User: The target is a VOC family protein from Bacteria candidate phyla: MYKSFGIHVKVKNIEKSYTFYKKLGFREIFAYGKKSFLTKLEKKTPKVDEKYNGVTFQLGDTKFEIADGHLAVKPETFKKKILSSKISAMIFVESVEDILKICKKNSIKVSVPIKEYHWGTKELVLKDPDGFVLVFIENI
The starting nanobody, numbered sequentially, is: QVQLQESGGGLVQPGGSLRLSCAASGTDVSINVMGWYRQAPGKERELVASIYGPSRINYAESVEGRFTISRDNVKNTLYLQMNSLKPEDTAMYYCRDFSRDSWGQGTQVTVSS

Predicted starting complex, target first:
Amino acid sequence: MYKSFGIHVKVKNIEKSYTFYKKLGFREIFAYGKKSFLTKLEKKTPKVDEKYNGVTFQLGDTKFEIADGHLAVKPETFKKKILSSKISAMIFVESVEDILKICKKNSIKVSVPIKEYHWGTKELVLKDPDGFVLVFIENI
Amino acid sequence: QVQLQESGGGLVQPGGSLRLSCAASGTDVSINVMGWYRQAPGKERELVASIYGPSRINYAESVEGRFTISRDNVKNTLYLQMNSLKPEDTAMYYCRDFSRDSWGQGTQVTVSS
């Protein structure tokens, strides 16, 4: 029986990715890594020292983690950009217009502007610094 | 709905021990980021200890070596074993589920001779 689901995103530059997701309002709940990275996070976030850096965010019931390394993964995997949209995250939100306002305030590029679809959603598409596709979805 | 119920607080002499419990429902202590906070009179809440999975444990410097956070995944319960208690440990202690952003009501710990 499955207990939960989460996403682990391999990133080239943990600080750049952290800033991107923090600007989007992702709530950090845990972090690990080197002290040089950990001191840049919110003071109240639980932290442990580890070889590679990572931050876990919580989106509703889903954990969304970014990391710049892993003992079982070749380092070059974290350095490569995602060049296709074969995998995307669907992120349901109260208002895609609110997400757009955040993007404008923080100079975040929008990949596909807000579009309304006949199946009853408004959607906004972003790419993270590594090219991972984020689809923000509002049910109408 | 997440419910977190603390117990095990009380009055204890310096050097004594207490074990706090946090019974959880509506959340899973085995997969979520859990922790203990405390708030002394006139001070802000501070993180005391946190646990995420089997080995990612963090302690505040002021309690390291004296306090131990643990959990019972079958009972869905979080614990804080507090040894070598000092008057400075006097506070209201709160259980927190970071993943669900939820708090318990607190249990009072008073360390006094």
């Amino acid at each position: 029986m499955y207990k939960s689901f989460g996403i682990h995103v391999k990133v080239k530059n943990i600080e750049k990715s952290y800033t991107f997701y923090k600007k989007l309002g992702f709530r950090e709940i845990f972090a690990y890594g080197k002290k040089s990275f950990l001191t840049k996070l919110e003071k109240k976030t639980p932290k442990v020292d580890e070889k590679y850096n990572g931050v876990t965010f919580q989106l509703g019931d889903t954990k969304f983690e970014i990391a710049d390394g892993h003992l079982a993964v070749k380092p070059e995997t974290f350095k490569k950009k995602i060049l296709s949209s074969k995998i995307s995250a669907m992120i349901f939100v109260e208002s895609v217009e609110d997400i757009l306002k955040i993007c404008k305030k923080n100079s975040i590029k929008v990949s596909v502007p807000i579009k309304e679809y006949h199946w009853g959603t408004k959607e906004l598409v972003l790419k993270d610094p590594d090219g991972f596709v984020l689809v923000f979805i509002e049910n109408i | 709905q997440v419910q977190l119920q603390e117990s095990g607080g009380g009055l204890v002499q310096p050097g004594g021990s207490l074990r706090l419990s946090c019974a959880a429902s509506g959340t899973d202590v085995s997969i979520n980021v859990m922790g203990w906070y405390r708030q002394a009179p006139g001070k802000e809440r501070e993180l005391v200890a946190s646990i995420y999975g089997p080995s990612r444990i963090n302690y505040a410097e002021s309690v390291e070596g004296r306090f131990t956070i643990s959990r019972d995944n079958v009972k869905n319960t979080l614990y804080l074993q507090m040894n070598s208690l000092k008057p400075e440990d006097t506070a209201m202690y709160y259980c927190r589920d970071f993943s669900r952003d939820s708090w318990g009501q607190g249990t009072q710990v008073t360390v006094s001779s």

Advisor: All structures and effects here are computed, and none has experimental confirmation.

User: Binder Arg56 in CDR2 packs against target Phe30, Tyr32 and Val48 and salt-bridges Glu50. In CDR3, Phe98 touches target Ile29 and Pro46, its backbone hydrogen-bonding to Arg27. Is complex formation favoured or disfavoured by Arg56→Asp + Phe98→Asp?

Advisor: Strongly disfavoured in the prediction, which finds no reliable pose. Short, charged side chains probably suit these hydrophobic surfaces poorly.

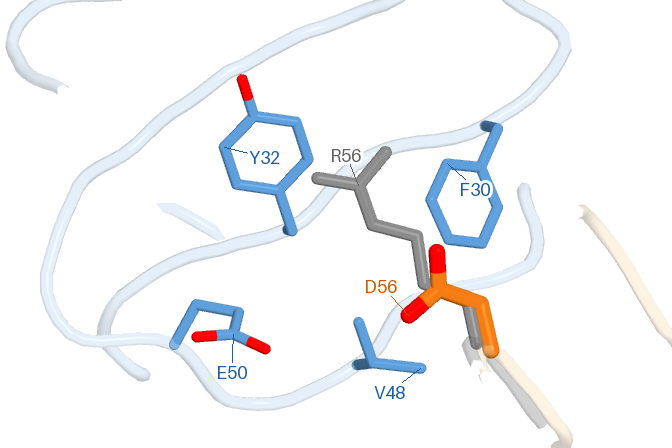
Arg56→Asp near target Phe30, Tyr32, Val48 and Glu50, with the old side chain gray, the new one orange and target residues blue. Dashes in these pictures mark polar contacts in a single prediction; the description keeps to bonds found in a majority of the models.

User: Binder Ser99 makes a backbone hydrogen bond to target Arg27, which binder Asp101 also touches. Which way does affinity move with Ser99→Tyr + Asp101→Glu?

Advisor: Downward, as modelled. Tyr99 adds a hydrogen bond to target Asp61 and Glu101 salt-bridges Arg27, so the contacts don't explain the decline.

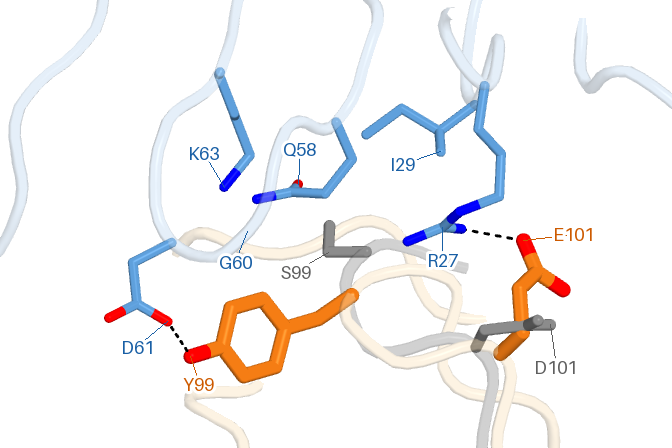
Ser99→Tyr + Asp101→Glu near target Arg27 and Asp61.

User: Would Phe98→Met, at the contact with target Ile29 and Pro46, bind weaker or stronger?

Advisor: Weaker, the prediction suggests. Met98 keeps Pro46 but loses Ile29, and binder Val33 and Arg56 shed contacts too. Flexible methionine may fill this spot less well.

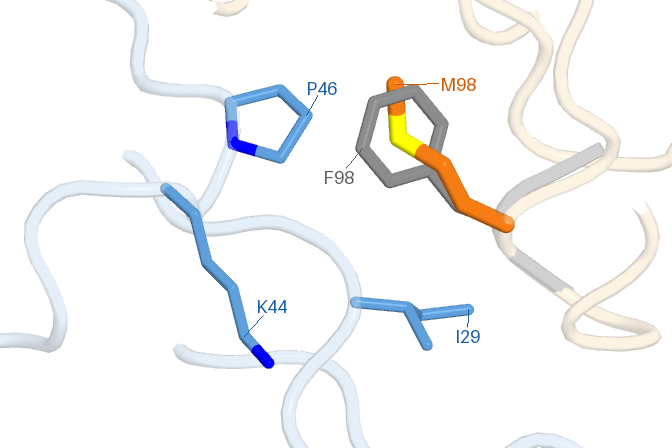
Phe98→Met near target Ile29 and Pro46.

User: Binder Ser30 in CDR1 only grazes target Lys3, while Ser99 holds Arg27 through its backbone. Is binding preserved, improved or reduced following Ser30→Asp + Ser99→Asn?

Advisor: Improved, by prediction, making this the current lead. Asp30 salt-bridges Lys3, and Asn99 adds a hydrogen bond to target Gln58. Either could outweigh the links lost from binder Asn32 to target Lys63 and binder Arg100 to target Asp61.

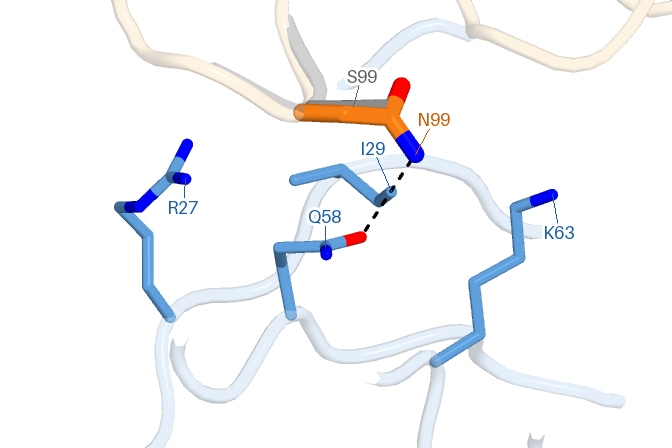
Ser99→Asn near target Arg27 and Gln58.

User: Binder Asn58 in CDR2 touches target Lys47, and Phe98 still covers Ile29 and Pro46. Does Asn58→Pro + Phe98→Leu favour the complex?

Advisor: It does in the model, and both substitutions join the current lead. Pro58 nestles against target Phe30, Pro46, Lys47 and Val48, while Leu98 retains phenylalanine's contacts. Broader nonpolar packing plausibly helps, though neither substitution is isolated.

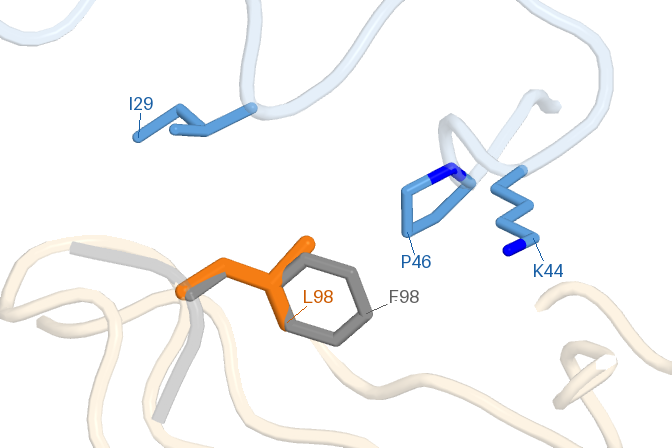
Phe98→Leu near target Ile29 and Pro46.

User: Binder Tyr52 in CDR2 lies against target Phe30 and Lys63, and Asp101 against Arg27. Where does affinity go with Tyr52→Trp + Asp101→Leu?

Advisor: Sharply downward, as computed. Trp52 also reaches target Thr56, but binder Ile31 loses its backbone hydrogen bond to Lys63. Leu101 still touches Arg27, though without a complementary charge, which may be costly.

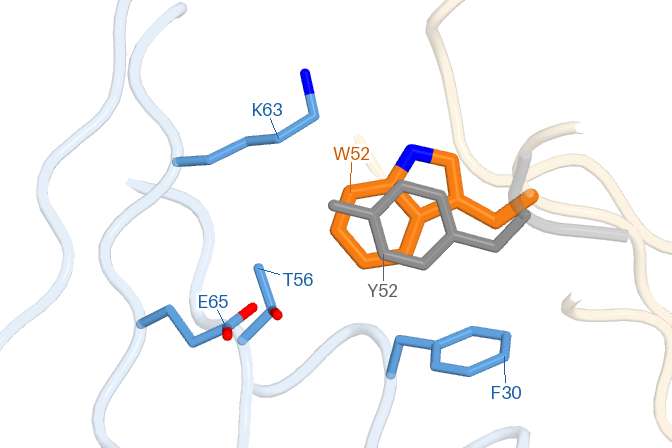
Tyr52→Trp near target Phe30, Thr56 and Lys63.

User: Binder Asp28 in CDR1 salt-bridges target Lys3, and Arg56 now rests on Phe30 and Tyr32. Would Asp28→Leu + Arg56→Tyr bind weaker or stronger than the current lead?

Advisor: Much weaker, the model suggests, with no convincing pose. Removing a charge pair or replacing arginine's flexible chain with a ring could be responsible.

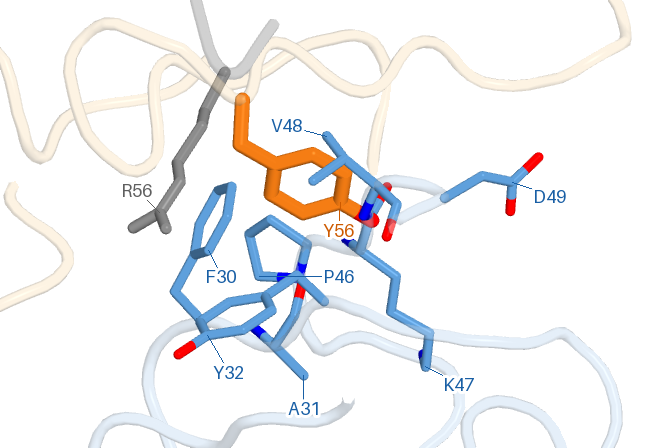
Arg56→Tyr laid onto the earlier design's pose, near target Phe30, Tyr32 and Val48.

User: Is binding preserved, improved or reduced with Tyr52→Trp alone, beside target Phe30 and Lys63?

Advisor: Preserved, by prediction, and the current lead keeps tyrosine. Trp52 again gains Thr56 while binder Ile31 loses its bond to Lys63, perhaps an even trade. That implicates Asp101→Leu in the earlier drop, alone or in combination.

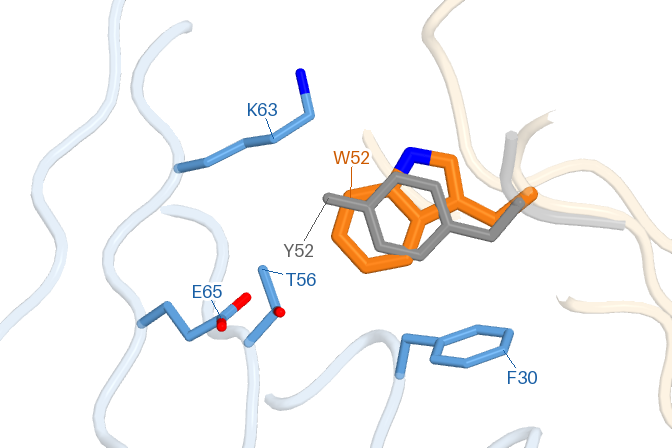
Tyr52→Trp alone, near target Phe30, Thr56 and Lys63.

User: Binder Asn32 in CDR1 brushes target Lys63, while Leu98 contacts Ile29 and Pro46 and bonds to Arg27 through its backbone. Is the complex favoured or disfavoured by Asn32→Phe + Leu98→Pro?

Advisor: Heavily disfavoured, with no dependable pose predicted. Proline lacks a backbone NH and may distort CDR3, or phenylalanine may crowd the interface.

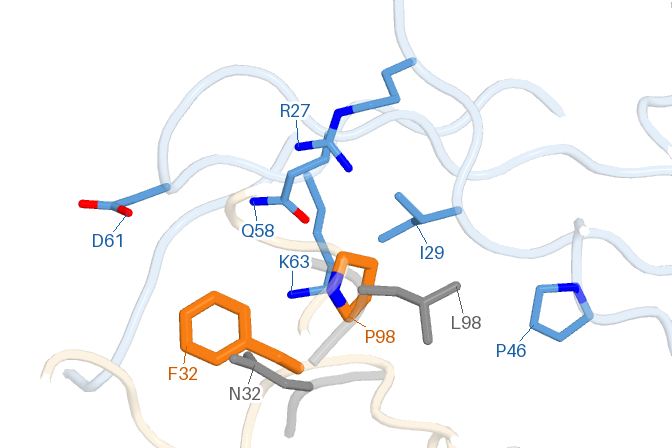
Asn32→Phe + Leu98→Pro near target Arg27, Ile29, Pro46 and Lys63.

User: Binder Pro58 sits against target Phe30 and the Pro46–Val48 stretch, and Asp101 against Arg27. Which direction does affinity take with Pro58→Asn + Asp101→Asn?

Advisor: Downward, in the model. Asn58 touches only Lys47, and Asn101 meets Arg27 without a charge. Either loss could matter, despite added packing by binder Val33 and Asn99.

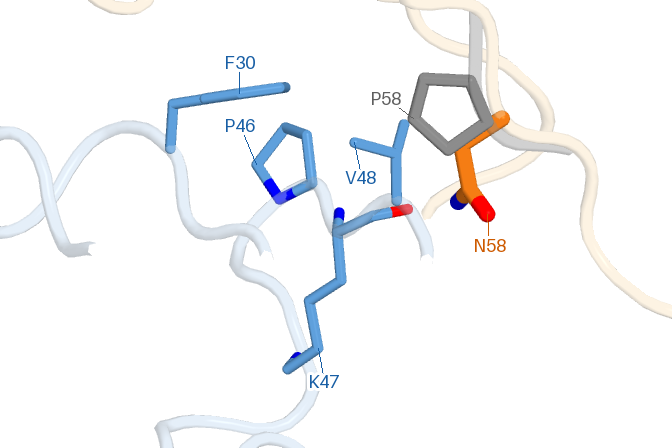
Pro58→Asn near target Phe30, Pro46, Lys47 and Val48.

User: Binder Asn99 hydrogen-bonds to target Gln58 and, through its backbone, Arg27. Would Asn99→Ser bind weaker or stronger?

Advisor: Probably neither; the predictions are roughly equal, and Asn99 stays. Serine makes both bonds, and binder Asn32 regains its bond to target Lys63. This hints that Ser30→Asp mattered more in their shared design.

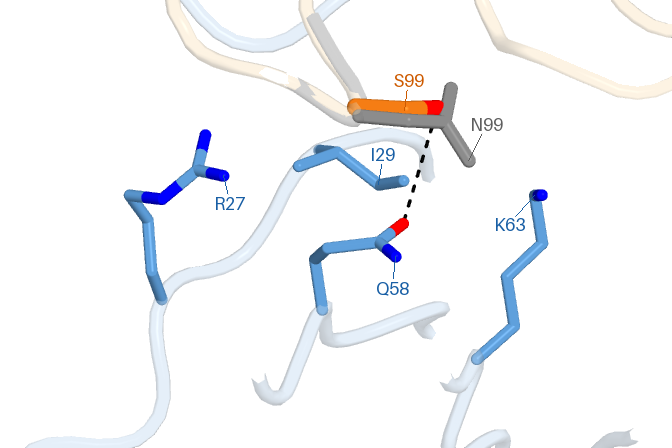
Asn99→Ser near target Arg27 and Gln58.

User: Binder Ile31 in CDR1 packs against target Lys3, with a backbone bond to Lys63. How does binding fare following Ile31→Leu?

Advisor: It is predicted to be preserved, and Ile31 stays. Leucine keeps both contacts. Binder Asp30 loses its salt bridge to Lys3, so that particular bridge may be dispensable.

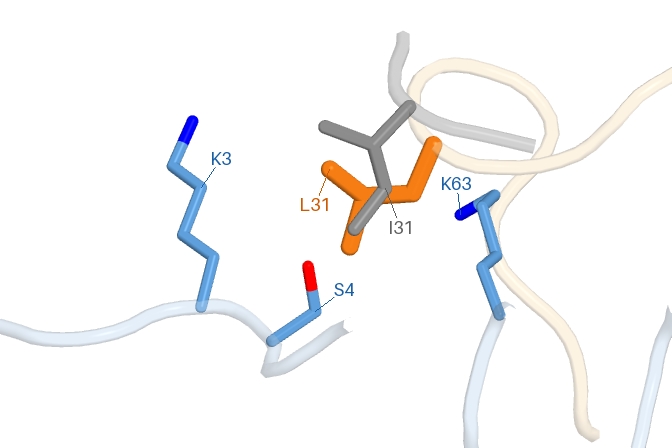
Ile31→Leu near target Lys3 and Lys63.

User: In the current lead, binder Arg100 in CDR3 can again salt-bridge target Asp61. Does Arg100→Gln favour or disfavour the complex?

Advisor: It disfavours it, as computed. Gln100 hardly reaches Asp61 or Arg27. The positive charge probably helps, although the bridge comes and goes between models.

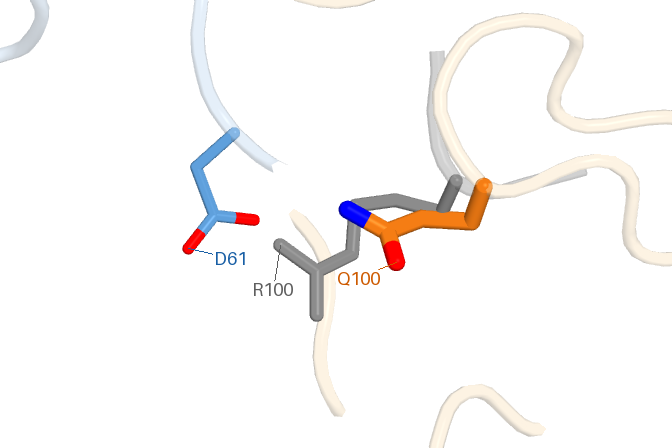
Arg100→Gln near target Asp61.

User: Binder Ser50 in CDR2 touches target Pro46. Which way does affinity move with Ser50→Arg?

Advisor: Steeply downward, by prediction, and no credible pose emerges. A long, charged side chain probably cannot fit where serine sits.

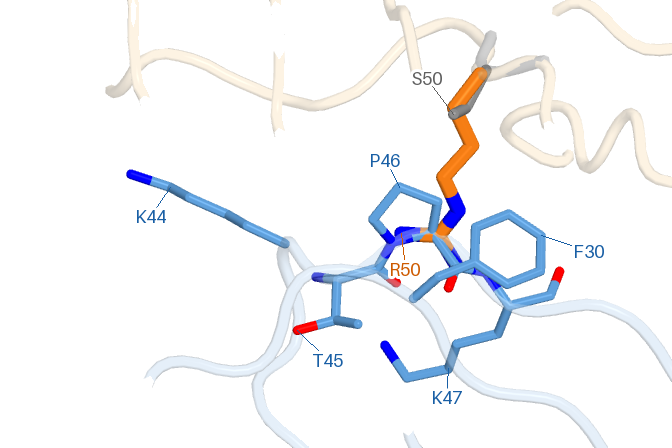
Ser50→Arg laid onto the earlier design's pose, near target Phe30, Pro46 and Lys47.

User: Binder Pro58 packs around target Phe30 and Pro46, and Arg100 pairs with Asp61. Would Pro58→Ser + Arg100→Phe bind weaker or stronger?

Advisor: Weaker, the model suggests. Ser58 trades broad packing for a hydrogen bond to the target's Lys47 backbone, and Phe100 scarcely meets Asp61. Binder Tyr37 and Asp101 also lose contacts, and a restored salt bridge from binder Arg56 to target Glu50 apparently cannot compensate.

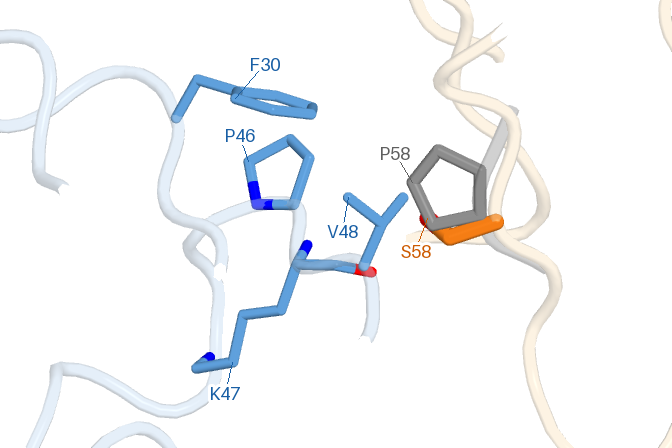
Pro58→Ser near target Phe30, Pro46, Lys47 and Val48.

User: Binder Arg96 in CDR3 sits near target Arg27, another positive charge. Is binding preserved, improved or reduced following Arg96→Tyr?

Advisor: Improved, as predicted, so this becomes the current lead. Tyr96 hydrogen-bonds to target Lys44, and the binder's framework Tyr37 gains packing there. Relief of charge repulsion probably contributes too.

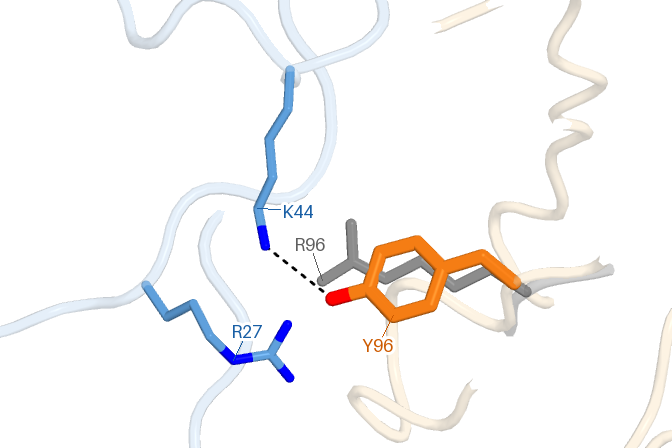
Arg96→Tyr near target Arg27 and Lys44.

User: Which design comes out best overall?

Advisor: The one with Ser30→Asp + Asn58→Pro + Arg96→Tyr + Phe98→Leu + Ser99→Asn. Its predicted binding is far better than the start's, with a moderately confident interface: QVQLQESGGGLVQPGGSLRLSCAASGTDVDINVMGWYRQAPGKERELVASIYGPSRIPYAESVEGRFTISRDNVKNTLYLQMNSLKPEDTAMYYCYDLNRDSWGQGTQVTVSS

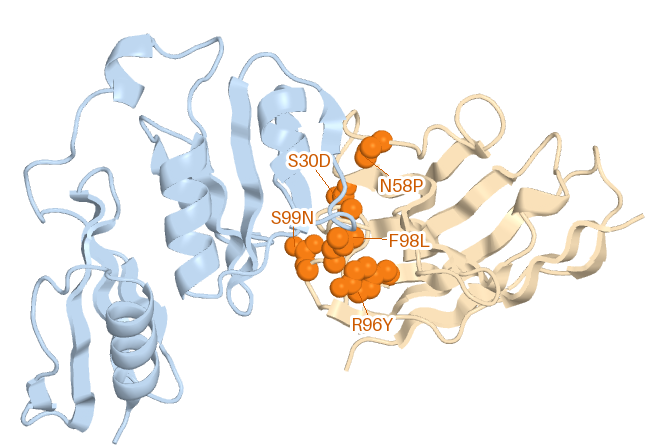
The whole final complex, target pale blue and binder pale orange, with changed side chains as orange spheres.

User: What does this target want from a binder?

Advisor: The predictions favour nonpolar packing over target Ile29, Phe30, Tyr32 and Pro46. On the binder, that means Val33, a small residue at 50, tyrosine or tryptophan at 52, Arg56's long chain, proline at 58, and leucine or phenylalanine at 98.

Around that patch, they favour acidic binder residues at 28 and 30 for target Lys3, Asp101 beside target Arg27, and Arg100 toward target Asp61. Binder tyrosines at 37 and 96 engage target Lys44, while the backbone at 98 and 99 holds Arg27, with asparagine or serine serving at 99.

They argue against arginine at binder positions 50 and 96, methionine at 98 and glutamine at 100. Aspartate at 56 or 98, proline at 98 and leucine at 101 also look unfavourable, though each appears only alongside another substitution.